# A minibinder on the flank of shikimate kinase

The surface this binder covered on shikimate kinase, from a Porticoccaceae bacterium, was made of helices and the loops beside them, with a little strand at one edge. Alanines, leucines and a tyrosine lay among polar and charged side chains, offering both greasy patches and hydrogen-bonding partners. Every structure and binding effect here is a computer model's plausible guess, and none was measured.

Target sequence: MDEDLDNIEAKKDSIVLIGMPGAGKTTIAPLLAEKLGWSLIDTDDNIETAACKSCQEIVDQYGYLYFRNLEEKELISINLENHVIATGGSAVYSIAGMSHLKSRSMVIFMQISFEDLLHRKLDMKNRGIASKTGQTFHETYLERQPLYHKYADCTVDCSGKSRDQVLNEILDLIES

Starting binder, 73 residues: SKLAEKYLNKFKEAIKQGYPMDELTPISTALHYDFVAELLKRIGEGKIPMSFEEGYKLRVEVAKELKKLLDAQ

Here is the predicted structure of the unmutated complex.
Amino acid sequence: MDEDLDNIEAKKDSIVLIGMPGAGKTTIAPLLAEKLGWSLIDTDDNIETAACKSCQEIVDQYGYLYFRNLEEKELISINLENHVIATGGSAVYSIAGMSHLKSRSMVIFMQISFEDLLHRKLDMKNRGIASKTGQTFHETYLERQPLYHKYADCTVDCSGKSRDQVLNEILDLIES
Amino acid sequence: SKLAEKYLNKFKEAIKQGYPMDELTPISTALHYDFVAELLKRIGEGKIPMSFEEGYKLRVEVAKELKKLLDAQ
């Protein structure tokens, strides 16, 4: 049963958070990294650094497909151990990017109800959403749910929970 | 590194060609990711004596240098 030893030796050494913008990835990721004594990557920050523009500016000036191309290049470039990786909401459109991340990372879907997401969105500035031109936020939400489920190793339902509750649930998943 | 200098020089040449700013930004971005892809390939093949973590830091420095060149326009 060398497969079990290989799986143990190839044990995933990083954590990837996926989910809609506003699900709490950028709040939870730094807390999780601190608890684990790990480093943090935010893929949207890296894209903004590479493009010298905000994600909103990139999408507005060059389009959502251009942004997704940059996002795929960013996802493929991550080959680091002991990192918590917060991804953008559109990361799951990249088959190559997500396959790469899954090979080295535990992928956690931070699921949230649309109702809770709308309440959180009222408190956020518009941070550019890489979605199809003319697609509503609700249509984007519905479109992405099956993609998040496709790539997730585990799911945490964030609806109606505090950040501490979500963090503790993620920590429990990592230990199991 | 010599690889980083190669990509920075490619961007300096694009500046010399007189591309407008709305074209220079995507050129800079493409060069950054082309550099990253080549750097990671060479690290993985053992052709650059550098860890992936060191490569990650170098890509950040190259992004800063590209930004300085872009901001000077």

The binder met the target with its second and third helices. On helix 2, T25, P26, T29, H32, Y33 and L40 spread across the surface. From helix 3, F52 and Y56 reached the target's loop around N79 and L80, R59 met target E74 and S77, and K67 and L70 rested on target C52.

A script chose the edits. Each design was built on the best one so far, called the parent, and compared with it. Edits always refer to binder positions.

## Helix 2 and its neighbours

The first design combined Y33W, V36Y and A63Q, and it was predicted to bind far worse. In the parent, binder Y33 lay against target A50, L70, K73 and E74 and hydrogen-bonded to E74. Binder V36 only grazed target S77, as A63 did target T49. All three replacements were larger, so crowding was a possible cause, but the variant had no reliable placement on the target and no single edit could be blamed. The starting design remained the parent.

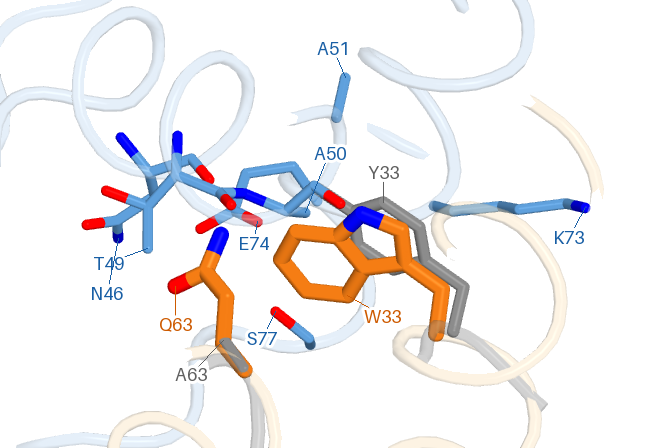
Y33W and A63Q laid onto the parent's pose near target T49, A50, K73 and E74, with old side chains in gray, new ones in orange and target residues in blue. The close-ups each come from a single predicted structure, whose polar contacts are dashed; the description keeps to bonds found in a majority of the models.

P26L left predicted binding about where it was. The proline in helix 2 had rested against target Y62, and leucine did the same, although neighbouring binder T25 lost its contact with target K53. Either nonpolar side chain seemed able to cover the aromatic ring, and the proline stayed.

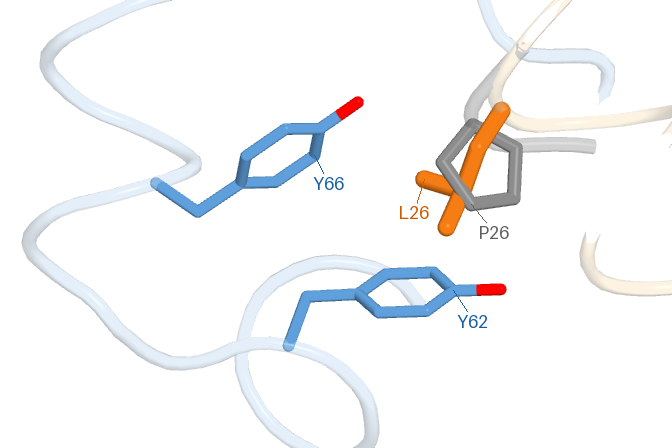
P26L beside target Y62 and Y66.

Next came E53D in helix 3, with essentially no change in predicted binding. The binder's glutamate only brushed target L80, and so did the aspartate. Shortening the side chain by one carbon preserved its charge and had little contact to disturb. The edit was not kept.

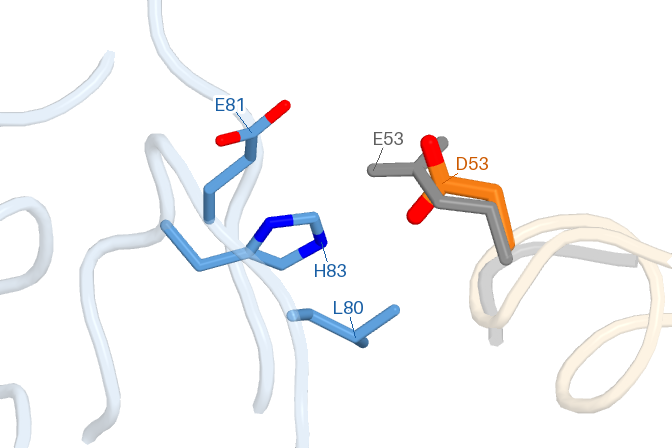
E53D near target L80, E81 and H83.

A design carrying T25L, T29L and Y33F was predicted to bind far worse. Both leucines reached more of the target: binder L25 added A51 to the existing contact with K53, and binder L29 added A50 to A51 and L70. Binder F33 still lay against target L70, K73 and E74, but it no longer touched A50 and, lacking a hydroxyl, could not hydrogen-bond to E74. Elsewhere, binder F52 came away from target N79, and binder L70 from target C52.

The missing hydrogen bond may have mattered, or the larger side chains may have shifted the binder's seating. The extra greasy contact did not make up for what was lost, and all three edits were dropped.

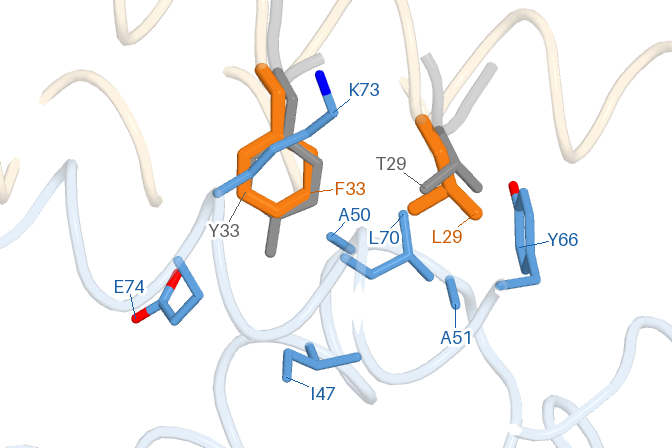
Y33F and T29L among target A50, A51, L70, K73 and E74.

## Around target S77 and N79

With L40N, the binder was predicted to bind better. The leucine in helix 2 had simply leaned on target S77, whereas asparagine formed a hydrogen bond to that residue's backbone. An exposed backbone group is polar, and an amide can satisfy it in a way that a hydrocarbon cannot, which probably explained the gain. This design became the parent.

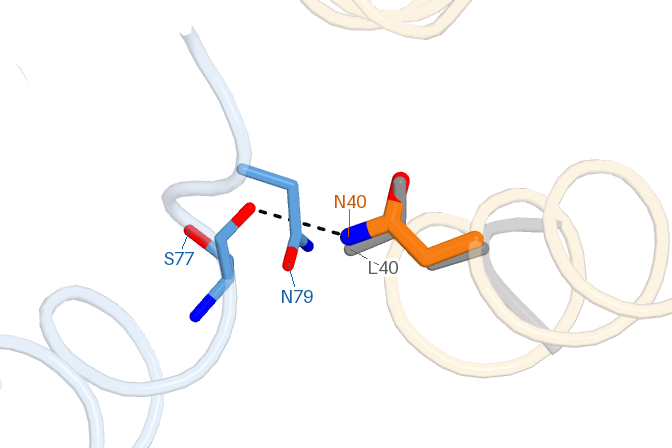
L40N next to target S77 and N79.

F11L made no appreciable difference to predicted binding. The position was in helix 1, and neither phenylalanine nor leucine made lasting contact with the target. Swapping one hydrophobic residue for another away from the interface appeared to be tolerated, and the parent kept F11.

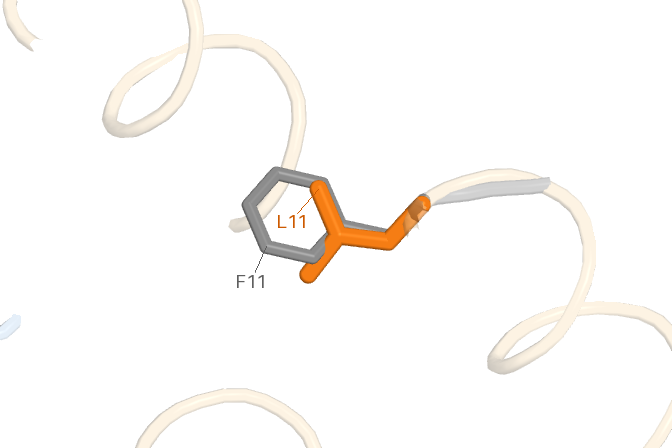
F11L, with no target residue near enough to be drawn.

D22E, F52Y and V60M arrived together in a design predicted to bind better. In helix 2, E22 skimmed target Y62 just as D22 had. In helix 3, Y52 lay on target N79 as the phenylalanine had, with no new hydrogen bond from its hydroxyl. The clearest change was at binder position 60, where valine had made no persistent contact and the longer, flexible methionine reached target N46.

That reach was a plausible source of the gain, but the credit belonged to the group. All three edits joined N40 in the new parent, in which binder E53 also sat more firmly against target L80.

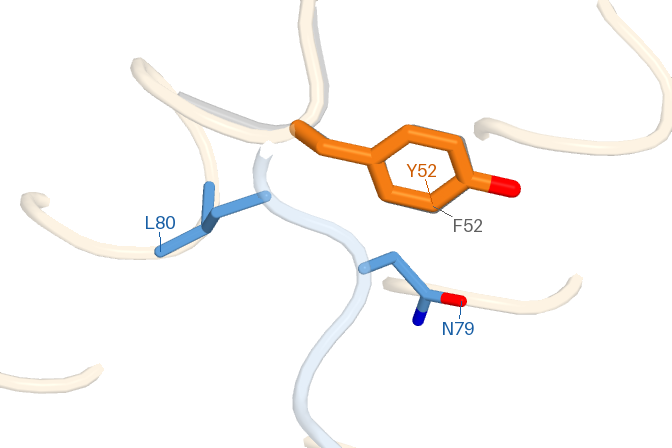
F52Y beside target N79 and L80.

The single edit R59N was predicted to bind worse. From helix 3, the arginine had formed a salt bridge with target E74 and a hydrogen bond with target S77. Asparagine, shorter and uncharged, held on to neither, and binder M60 also lost touch with target N46. Being polar was apparently not enough at a position that called for reach and positive charge. R59 stayed.

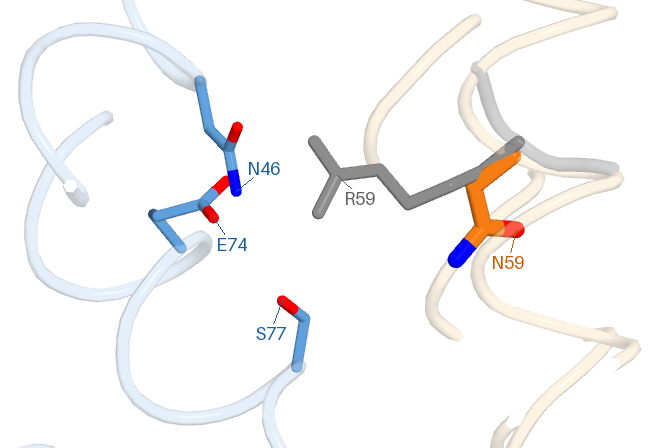
R59N near target N46, E74 and S77.

For Y52E, predicted binding was far worse. The binder's tyrosine ring had covered target N79, while the glutamate gave up that contact and put a negative charge close to target E81. Next door, binder E53 lost its packing against target L80. Repulsion between like charges and the loss of a broad, flat side chain probably both contributed, and the edit was discarded.

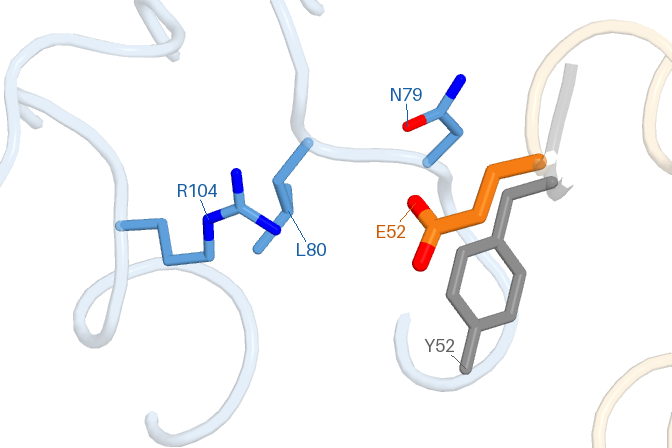
Y52E with target N79, L80 and R104.

## Across helices 2 and 3

Y33N, E53K and K67E together were predicted to bind far worse. The design removed the ring that had spanned target A50, L70, K73 and E74. It also reversed the charges at binder position 53, beside target L80, and position 67, on target C52. The model could not place the variant with confidence, so its new contacts were unknown. Losing the ring was a reasonable suspect, but so was either reversal, and the parent stood.

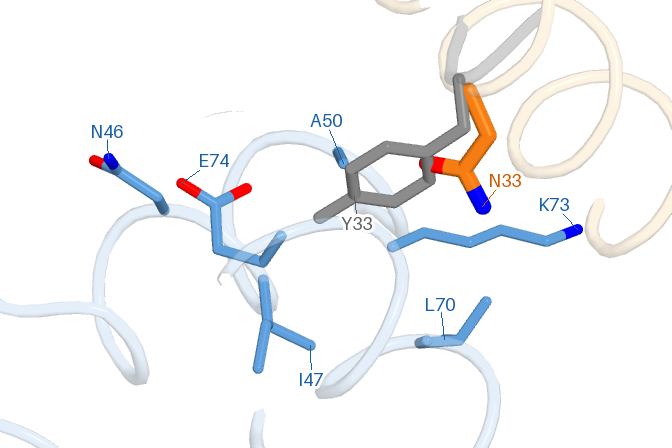
Y33N laid onto the parent's pose, near target A50, L70, K73 and E74.

Another design joined A30F, N40L and Y52N, and it too was predicted to bind far worse, with no trustworthy pose. Binder A30 in helix 2 had made no regular contact with the target, and phenylalanine added considerable bulk there. N40L removed the amide that bonded to the backbone of target S77, while Y52N took the ring off target N79. The starting design had docked with leucine at position 40, so that reversion seemed unlikely to be the whole explanation. None of the edits was carried forward.

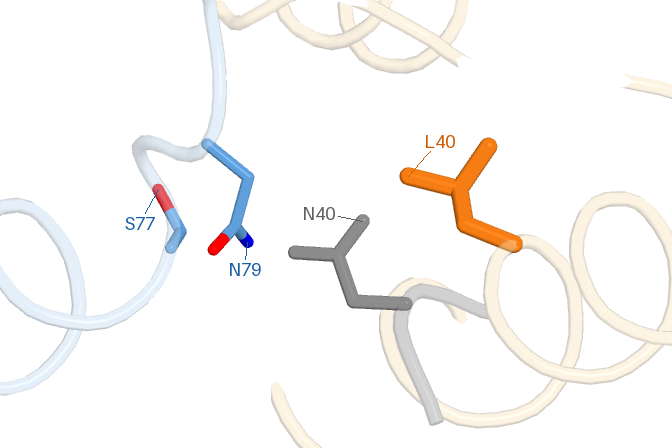
N40L laid onto the parent's pose, beside target S77 and N79.

R59H gave a design predicted to bind worse. Histidine kept neither the salt bridge to target E74 nor the hydrogen bond to target S77. Contacts did appear elsewhere: binder T29 hydrogen-bonded to the backbone of target A50, binder V36 settled against target S77, and binder M60 touched target T49. These evidently did not compensate. Like asparagine, histidine is shorter than arginine, and it is mostly uncharged at neutral pH, so the same explanation fitted both edits. The arginine was retained.

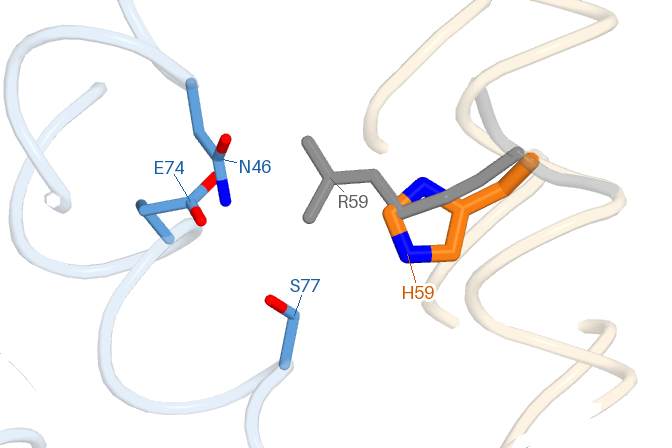
R59H near target N46, E74 and S77.

The combination of T25V, Y33H and E53D was predicted to bind far worse, and its position on the target was uncertain. Valine removed the hydroxyl from the binder residue touching target K53. Histidine offered a smaller, more polar ring in place of the tyrosine that bonded to target E74, and aspartate shortened the side chain beside target L80. E53D had been neutral in the starting design, which pointed toward the other two edits without separating them. The parent was unchanged.

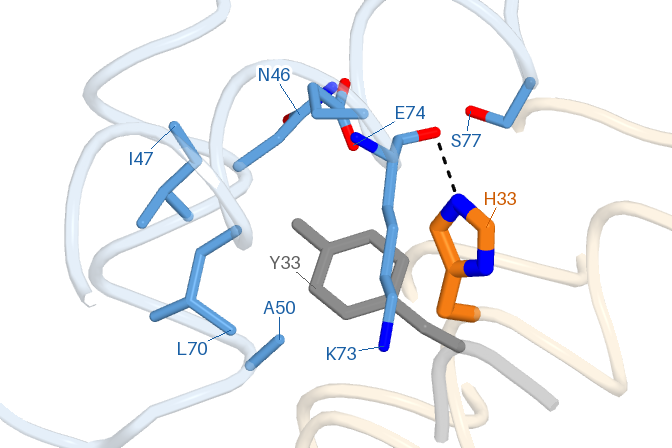
Y33H among target A50, L70, K73 and E74.

## Beside target L80 and A50

E53D was then tried alone on the current parent and was predicted to bind about equally well. Here the binder's glutamate made a real contact with target L80, and aspartate preserved it. Either acidic side chain seemed to serve, which strengthened the case against T25V, Y33H or both in the previous design. Glutamate stayed.

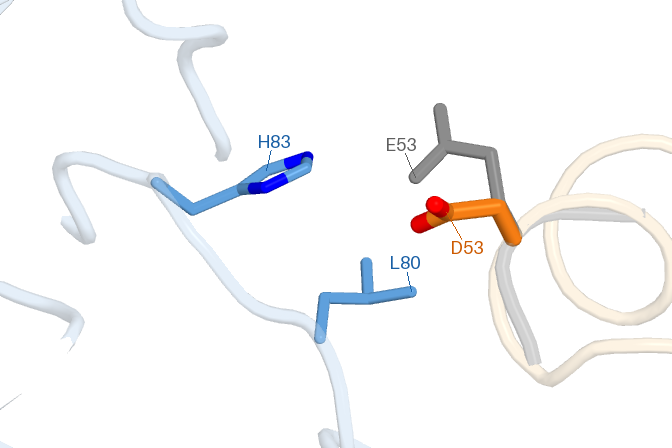
E53D beside target L80 and H83.

With H32L in helix 2, the binder was predicted to bind worse. Histidine and leucine both rested on target A50. Binder T29 even gained packing against A50 and a hydrogen bond to its backbone, while binder M60 lost its contact with target N46. These mixed changes did not clearly explain the result, and the histidine was kept.

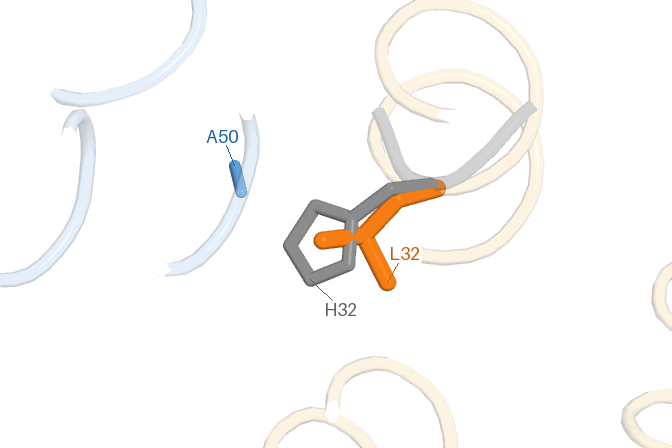
H32L against target A50.

A design with Y33K, E53L and M60I was predicted to bind far worse. A flexible, charged lysine replaced the ring that had lain beside target L70 and K73, leucine replaced the acid next to target L80, and a shorter, branched isoleucine replaced the methionine that reached target N46. Lysine might have paired with target E74 or been repelled by K73, but no dependable pose emerged to show either. The edits shared the outcome, and none was adopted.

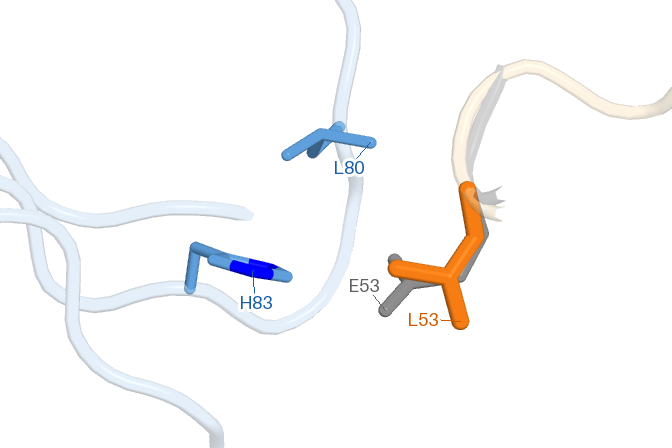
E53L laid onto the parent's pose, near target L80 and H83.

## The whole interface

The best design carried D22E, L40N, F52Y and V60M. It was predicted to bind far better than the starting design, and its interface was modelled with confidence.

Final binder: SKLAEKYLNKFKEAIKQGYPMEELTPISTALHYDFVAELNKRIGEGKIPMSYEEGYKLRMEVAKELKKLLDAQ

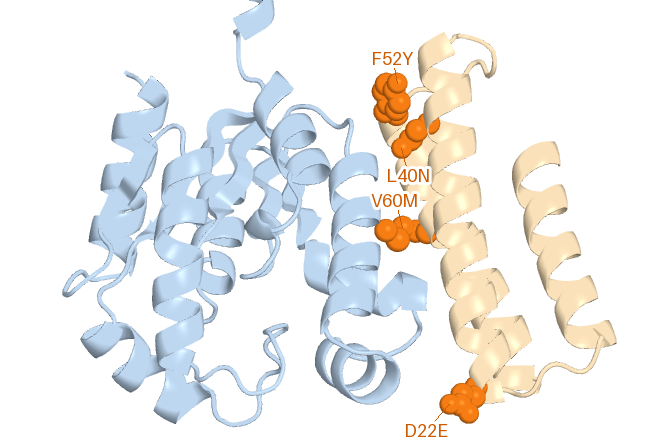
The final complex, with the target in pale blue, the binder in pale orange and side chains that differ from the start as orange spheres.

For this target, the predictions favored a binder that met E74 with both a tyrosine and an arginine. Binder R59 supplied a long, positive side chain that also reached target S77, and neither shorter replacement matched it. Binder Y33 supplied a broad ring and a hydroxyl. Every design that replaced it was predicted to bind far worse, although each carried other edits as well.

Around that centre, the predictions favored asparagine at binder position 40 for the backbone of target S77, an aromatic ring at 52 over target N79, and histidine over leucine at 32. Methionine at 60 reached target N46, but its benefit was never separated from that of E22 and Y52. Binder Y56, which packed against target I41 and L80 and hydrogen-bonded to N46, was never edited. Binder positions 11, 26 and 53 each tolerated the single substitution tested alone.

The predictions argued against an acid at binder position 52, close to target E81, and against giving up polar partners of target E74 and S77 for extra greasy contact elsewhere.